# A minibinder at the surface of FabZ

FabZ, here from Bacteroidota, is a dehydratase of bacterial fatty acid synthesis. The site considered spans a helical segment bearing two glutamates, strands with exposed nonpolar side chains, and loops that offer both hydrophobic patches and backbone groups for hydrogen bonding.

Target sequence: MNKIKLPNHTIEFIKQLIPQREPIIMVDTIFEYEEGKVVGGLTVTVDSIFVASQELNESGLLEHMAQTVALYTGYQFYIRKETAPTGYIGSMKSIDIYRLPKVNDNLITTATILHEVMGVTLVSIETKINGEIIAKGEMKTVIAET

Starting binder: RSELEYMLEYAEMYAKILNKGLAKDPNKLEMYEKDGKVVFRFETKKNHEVVLTLSEEGEFKVYYDGEIVYEHKI

Structure prediction before any mutation:
């Protein structure tokens, strides 16, 4: 199996894994992938559309977390050398945000698959800065085929 | 509950998340129907246009100043 080396910080590789593009792409690194888990990253930059007054807003943080979940499915299809299936849908419920990131913070976000039933995946997600949890919760993803 | 109804809930959720973080006036998130599509639209603080569309066929697209920045289909 030909596997790319992780951690991978190449934006062109990230763009092969997830469909979001500038200016809403909010992941710049994939640190880890294994069955049931992915770890993604982002360095918060002052030029992000989600940054004002040196702070990443809630919407930008939620987008980063959702895009990290998308890395999991994207990486799976990448290593299988398959075309991604039609449709990818996320639902975000019960996300607790304890504080918002600042410019130059390095976000590390872990998505853990809790359950997968009939194309619906429940995912636990947690974002850390310097080892401190700043946000956590659950997301639900759906892969639909037409 | 149909896949299209599920995608409409997602599209509205996503529109509200983006609007909260980017909008000049969060209370001015437009929602309407045009050419068989549900459309969400708002202007950002820096006067950029964000548009999200969901077609009857389940094509979901997000535009930033008229350029597609996210899309997928049910």
């Amino acid at each position: 199996m030909n596997k790319i080396k992780l951690p991978n910080h190449t934006i062109e590789f990230i763009k092969q894994l997830i469909p979001q593009r500038e200016p809403i792409i909010m992941v710049d690194t994939i640190f880890e992938y294994e069955e049931g888990k992915v770890v993604g990253g982002l360095t918060v930059t002052v030029d992000s559309i989600f940054v004002a007054s040196q702070e990443l807003n809630e919407s930008g943080l939620l987008e980063h977390m959702a895009q990290t979940v998308a890395l999991y499915t994207g990486y799976q299809f990448y290593i299988r050398k398959e075309t991604a299936p039609t449709g990818y849908i996320g639902s975000m419920k019960s996300i607790d945000i304890y504080r918002l990131p600042k410019v130059n913070d390095n976000l590390i976000t872990t998505a853990t698959i809790l359950h997968e039933v009939m194309g619906v995946t429940l995912v636990s997600i947690e974002t850390k800065i310097n080892g401190e949890i700043i946000a956590k919760g659950e997301m639900k993803t759906v892969i639909a085929e037409t | 509950r149909s896949e299209l109804e599920y995608m409409l809930e997602y599209a509205e959720m996503y529109a509200k998340i983006l609007n909260k973080g980017l909008a000049k006036d969060p209370n001015k998130l437009e929602m309407y129907e045009k050419d068989g599509k549900v459309v969400f639209r708002f202007e950002t603080k820096k006067n950029h246009e964000v548009v999200l569309t969901l077609s009857e066929e389940g094509e979901f697209k997000v535009y930033y100043d008229g350029e597609i920045v996210y899309e997928h289909k049910i």

The 74-residue binder meets this site mainly through its first helix and its fourth and fifth strands. All structures are models, and the changes in binding estimated from them have not been tested by experiment. Each variant is made from, and compared with, the best design so far, called the parent.

## The binder's strands and the target's loops

With Y64Q/Y70R/I74L, computed binding goes down sharply. In the parent, Tyr64 rests on target Pro23 and Ile49, Tyr70 lies against target Pro19 and Gln20, and Ile74 meets target Ala144. The variant cannot be placed reliably. Losing two aromatic rings may be costly, but the mutations cannot be judged separately.

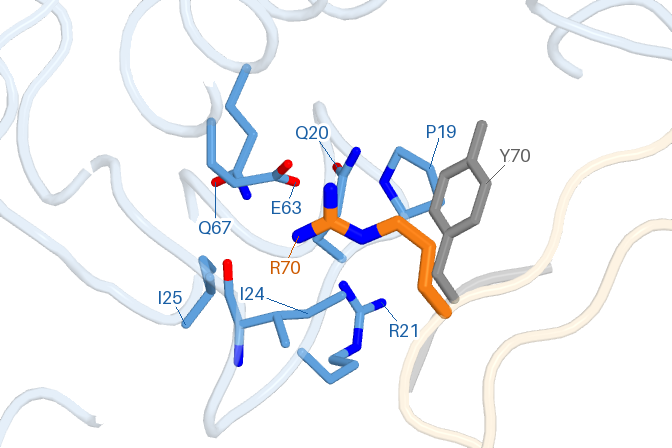
Y70R laid onto the parent's pose near target Pro19, Gln20 and Arg21, with the old side chain gray, the new one orange and target residues blue. Here and below, any dashes link polar atoms that lie close in one sampled model; only those that persist from model to model count as bonds in the text.

L22S/Y64M also sends computed binding far down. Binder Leu22 normally covers target Ile49 and Phe50, sharing Ile49 with binder Tyr64. A small polar serine and a flexible methionine plausibly cover this hydrophobic patch less well, although there is no dependable pose to confirm it.

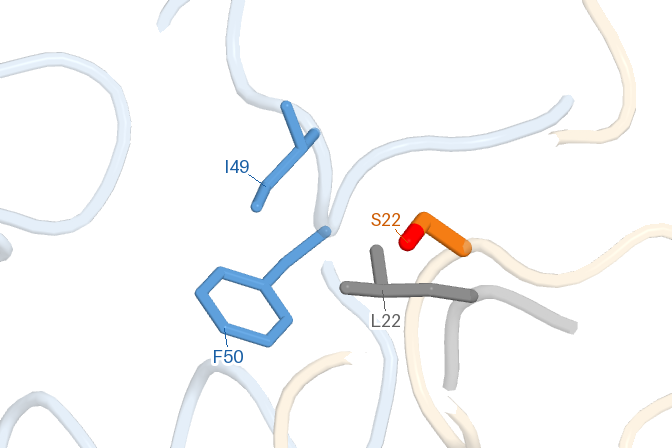
L22S beside target Ile49 and Phe50.

F60Y/H72L/I74V leaves computed binding about level, and the parent is retained. Binder His72 lies along target Gly87, Tyr88 and Ile89 and hydrogen-bonds to the Tyr88 backbone, whereas leucine settles against target Thr86. Binder Val74 still reaches target Ala144, and position 60 has no lasting contact in either form. The histidine's hydrogen bond appears dispensable in this combination.

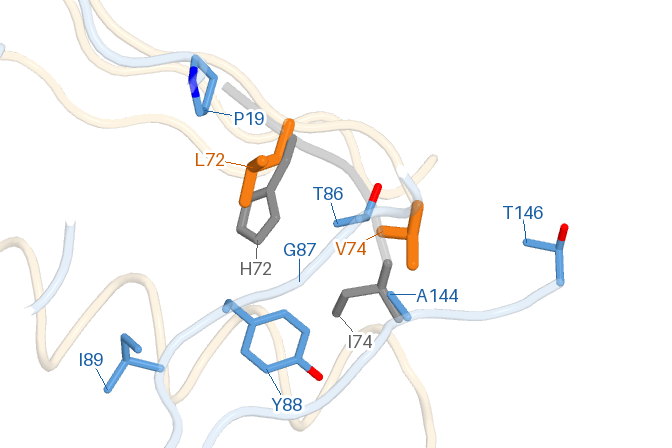
H72L and I74V near target Thr86, Gly87, Tyr88 and Ala144.

## The helix face and the fifth strand

For M7V/Y14W/V69Y, computed binding drops steeply. The parent's Met7 touches target Ile89, its Tyr14 hydrogen-bonds to target Glu63, and its Val69 sits on target Ile24 while pairing backbones with target Arg21. No convincing pose emerges for the variant. Larger rings at positions 14 and 69 might crowd the interface.

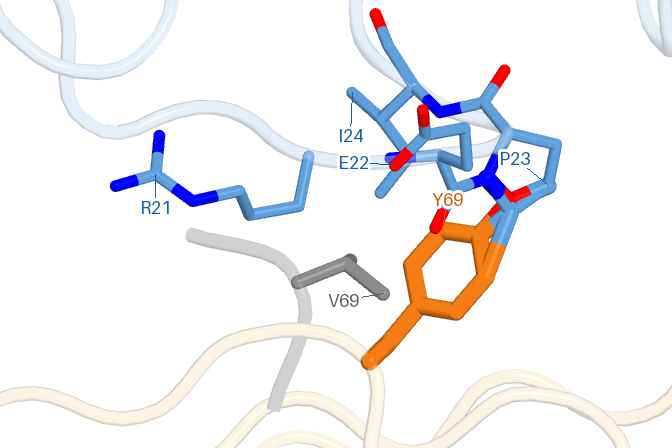
V69Y beside the target loop from Arg21 to Ile24.

I17S/G21H/V69E brings a large fall in computed binding. Binder Ile17 and Gly21 make backbone hydrogen bonds with target Ser59, and Gly21 also with target Asn57. Glycine permits a close approach that histidine could obstruct, while the other mutations replace nonpolar packing groups with polar ones. With the variant's placement uncertain, any of these could be responsible.

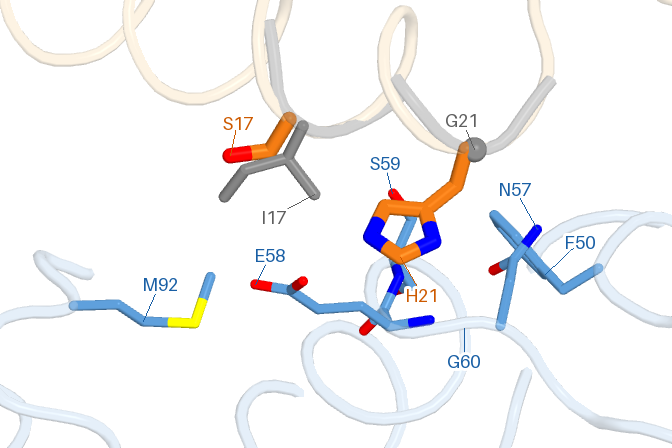
G21H and I17S laid onto the parent's pose near target Phe50, Asn57 and Ser59.

Under M7E/K20M/Y70T, computed binding goes down. The binder shifts, and its Glu7 lacks the contact that methionine makes with target Ile89. Position 20 trades a salt bridge to target Glu58 for packing against target Asp47 and Ser48. Binder Thr70 hydrogen-bonds to target Glu63, leaving Pro19, Gln20 and Tyr88 of the target behind. The new contacts apparently do not repay the losses.

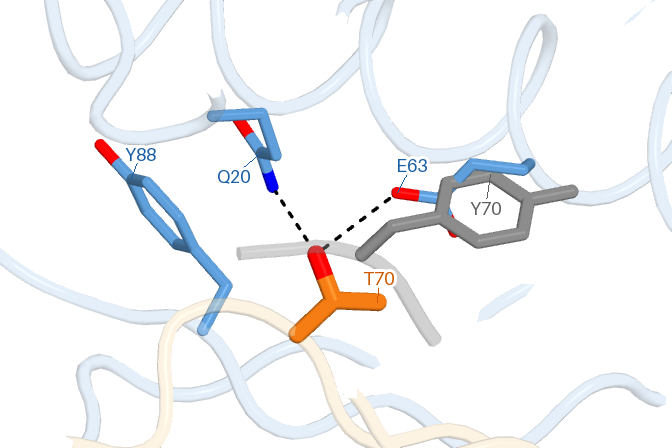
Y70T with the old binder laid onto the new pose, near target Gln20, Glu63 and Tyr88.

The variant V69W/Y70R/I74V takes computed binding far below the parent's. Neighboring binder residues that fit against target Ile24, Pro19 and Gln20 become a bulky indole and a long cation, and the model finds no trustworthy arrangement. Since I74V is tolerated in an earlier combination, suspicion falls mainly on the other mutations.

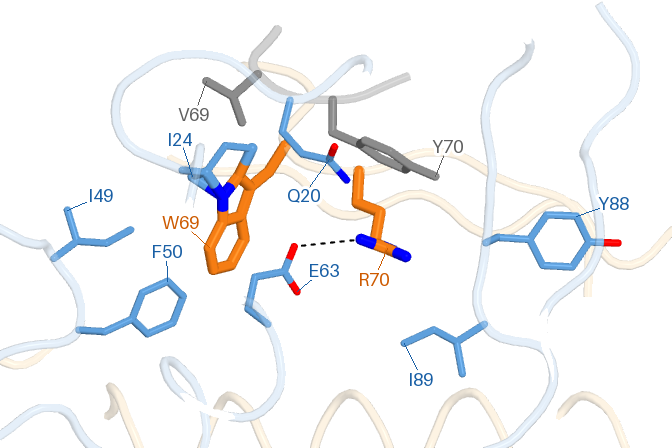
V69W and Y70R with target Gln20, Ile24, Phe50 and Tyr88.

Y6L/I74V lowers computed binding. The parent's Tyr6 reaches target Val142, but leucine there holds no stable contact, and binder Val74 only grazes target Thr86 and Ala144. Both side chains become shorter, which probably loosens this edge of the interface.

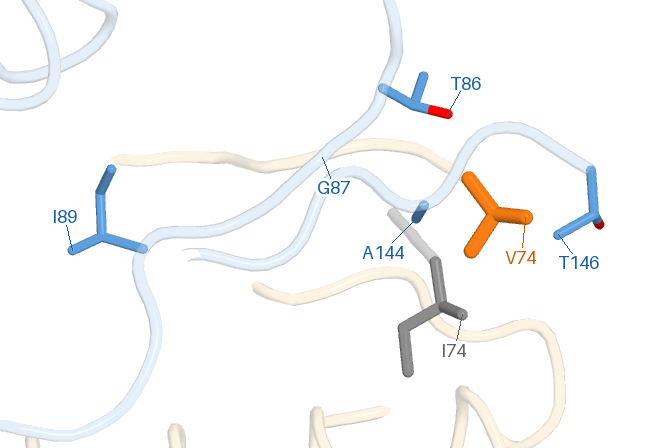
I74V near target Thr86, Ile89 and Ala144.

With E3N/L22F, computed binding falls a long way. Binder Glu3 only brushes target Ala144, whereas Leu22 is seated on target Ile49 and Phe50. The variant has no reliable pose. Phenylalanine preserves hydrophobicity, so if position 22 is the cause, the patch probably selects for shape as well.

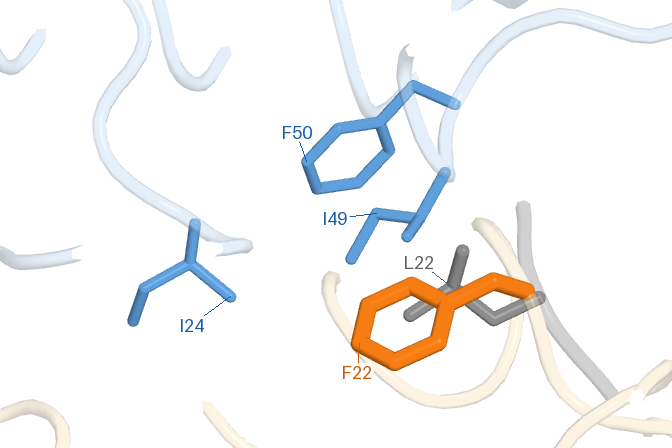
L22F beside target Ile24, Ile49 and Phe50.

L18V/K73T drives computed binding sharply down. In the parent, Leu18 leans on target Phe50 and Lys73 scarcely meets target Thr86; the variant's contacts are unresolved. Valine has less reach than leucine and suits a helix less well, a possible explanation that this pair cannot establish.

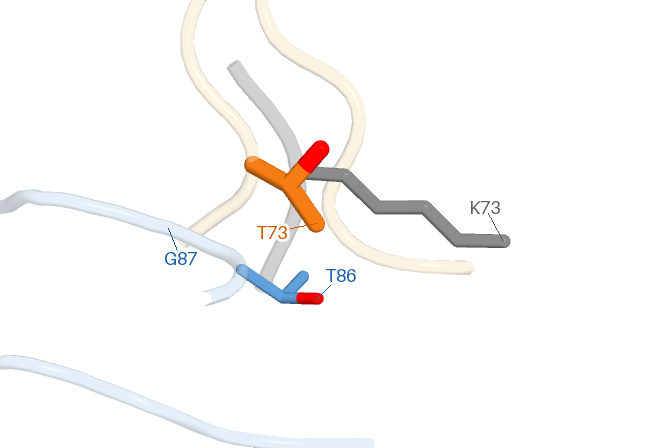
K73T laid onto the parent's pose beside target Thr86 and Gly87.

## Around target Gln20 and Glu63

With Y70E/K73S, computed binding goes up, and this variant becomes the parent. Binder Glu70 gives up tyrosine's hydrogen bond to the target Tyr88 backbone, but stays against target Pro19 and Gln20 and hydrogen-bonds to the latter, whose amide is a natural partner for a carboxylate. Binder Ser73 rests on target Thr86 and pairs its backbone with that of target Gly87.

Elsewhere, binder Leu18 gains contact with target Glu63, and binder His72 with target Pro19. The smaller side chains may let the strand sit closer, though neither mutation can be credited alone.

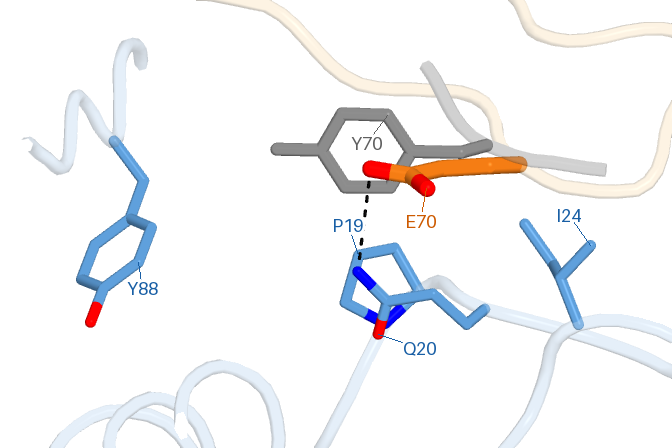
Y70E among target Pro19, Gln20, Ile24 and Tyr88.

Y14K raises computed binding and is carried forward. Where tyrosine offers target Glu63 a neutral hydrogen bond, lysine forms a salt bridge while still lying against the glutamate. Binder Met13 also picks up target Met92. The gain belongs to this single mutation, and charge complementarity is its likeliest source.

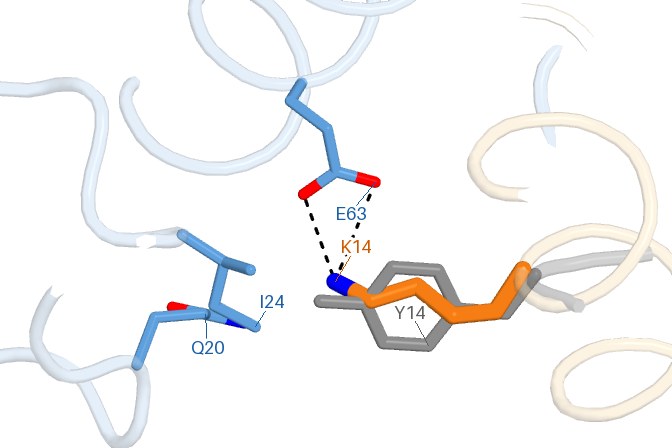
Y14K with target Glu63, Gln20 and Ile24.

After I17V, computed binding is essentially unchanged, so the parent keeps isoleucine. Either residue touches target Ser59 and Leu62 and makes the backbone hydrogen bond with Ser59. The extra carbon of isoleucine seems to add little.

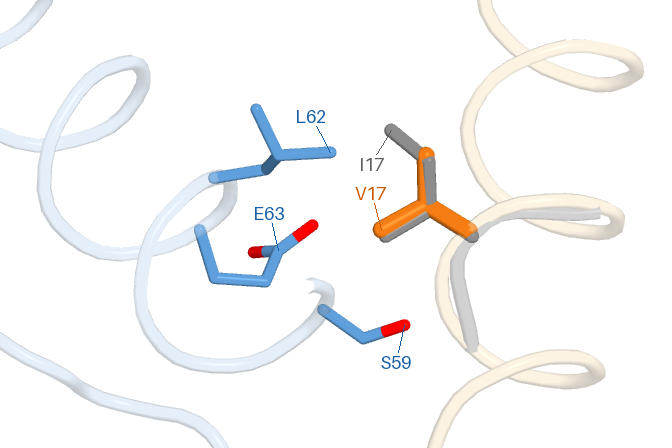
I17V beside target Ser59, Leu62 and Glu63.

V69N moves computed binding down. Asparagine preserves the backbone pairing with target Arg21 and the contact with target Ile24, and adds hydrogen bonds to the target backbone at Arg21 and Glu22. Binder Leu18 also reaches target Ile24. The contacts alone do not explain the decline; perhaps removing water from an amide beside a nonpolar residue costs more than the new bonds return.

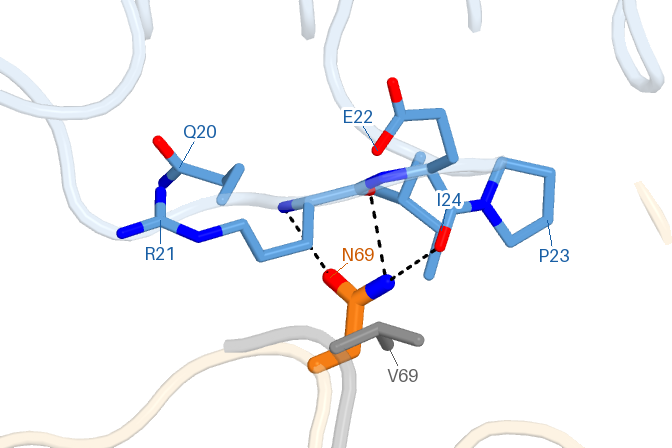
V69N along the target loop from Gln20 to Ile24.

## The start of the helix and the neighboring strands

For M7Y/Y64F/E70M, computed binding goes down by a wide margin. Binder Tyr7 fails to hold target Ile89, while Phe64 keeps the contact with target Pro23. Binder Met70 lies against target Pro19, Gln20 and Ile24 but lacks the hydrogen bond to Gln20, and binder Lys14 loses its packing against target Glu63. Disturbing these polar sites is a plausible cause, although no mutation is isolated.

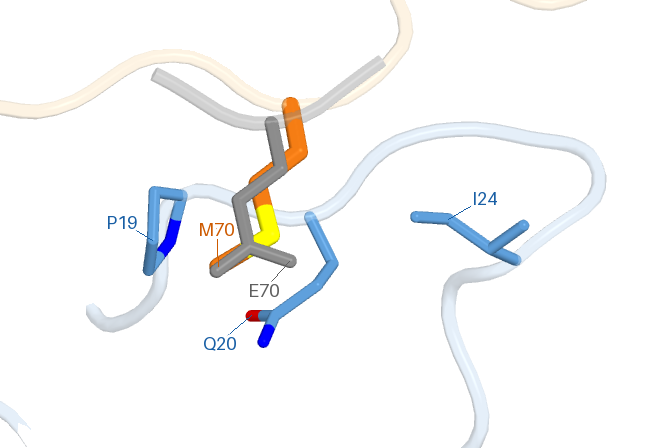
E70M near target Pro19, Gln20 and Ile24.

Y6Q/L22K/E70D cuts computed binding severely. The mutations remove a ring from target Ile89 and Val142, put a charge where leucine covers target Ile49 and Phe50, and shorten the acid that reaches target Gln20. Each could be harmful, and the variant yields no credible pose to distinguish them.

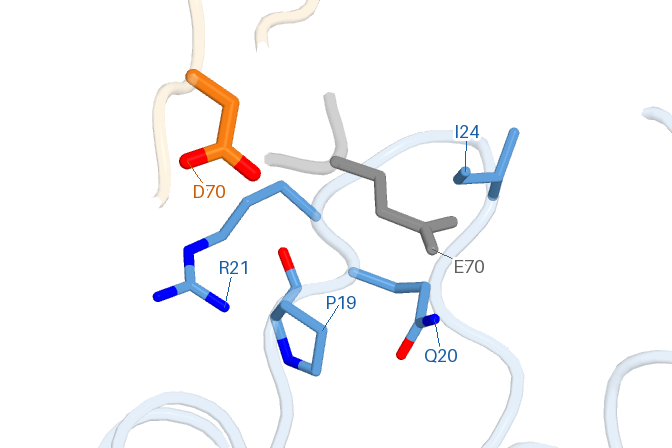
E70D laid onto the parent's pose near target Pro19, Gln20 and Arg21.

With M13W/E70P, computed binding is again far lower. The parent's flexible Met13 fits against target Ser91 and Met92, where tryptophan may be too bulky. Proline removes the carboxylate that engages target Gln20 and could distort the binder's strand. Both ideas remain conjecture, as the modeled complex is unreliable.

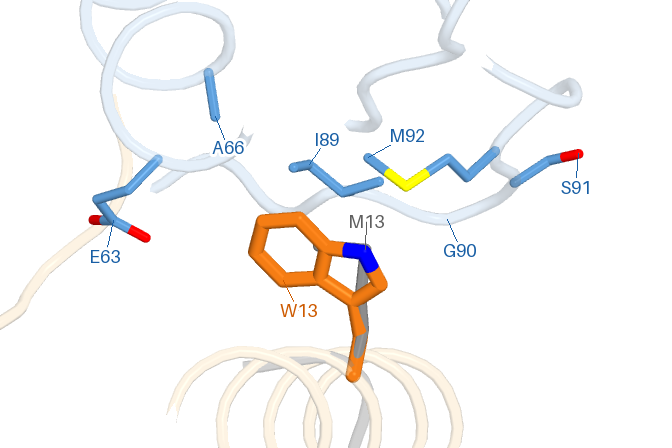
M13W near target Gly90, Ser91 and Met92.

M7L/M31R/H72F sends computed binding up, and all three mutations are kept. Binder Leu7 lets go of target Ile89, and position 31 makes no persistent contact before or after. Binder Phe72 stays against target Tyr88, without histidine's backbone hydrogen bond or its contact with target Gly87. Meanwhile, binder Tyr6 gains target Val120 and binder Tyr10 gains target Tyr88. Better nonpolar packing across this region may account for the rise, but each mutation's share is unknown.

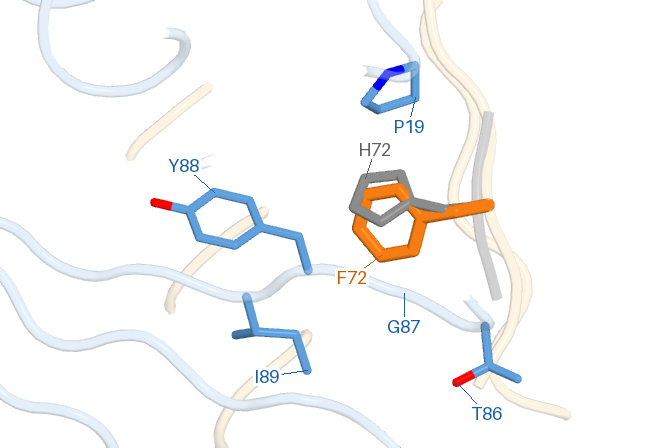
H72F beside target Gly87, Tyr88 and Ile89.

## The interface as a whole

The best design of the series carries M7L/Y14K/M31R/Y70E/H72F/K73S. Its computed binding is far above that of the start, and its interface is predicted with confidence.

Final binder: RSELEYLLEYAEMKAKILNKGLAKDPNKLERYEKDGKVVFRFETKKNHEVVLTLSEEGEFKVYYDGEIVEEFSI

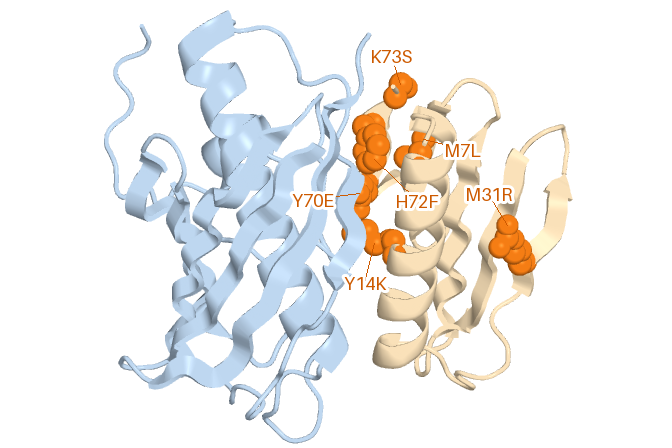
The final complex, with the target pale blue, the binder pale orange and side chains that differ from the start as orange spheres.

Along the binder's helix, the predictions favor a largely hydrophobic face with positive charges opposite the target's glutamates. Lys14 against target Glu63 has the most direct support, and Lys20 pairs with target Glu58. Binder Tyr6, Tyr10 and Met13 cover the target's strands, while Leu18 and Leu22 cover the patch around target Phe50. Position 17 accepts isoleucine or valine, and Gly21 sits close to target Asn57 and Ser59.

On the binder's strands and tail, the favored pattern is an aromatic ring at 64 against target Pro23, a compact nonpolar residue at 69 over target Ile24, and glutamate at 70 for target Gln20, together with serine at 73. Phenylalanine at 72 against target Tyr88 and an aliphatic residue at 74 against target Ala144 complete it.

The predictions disfavor asparagine at binder position 69, despite its added hydrogen bonds. On the weaker evidence of combined mutations, they also argue against large rings at 13 and 69, shorter side chains at 6 and 18, and replacing the binder's Gly21, Leu22 or Glu70.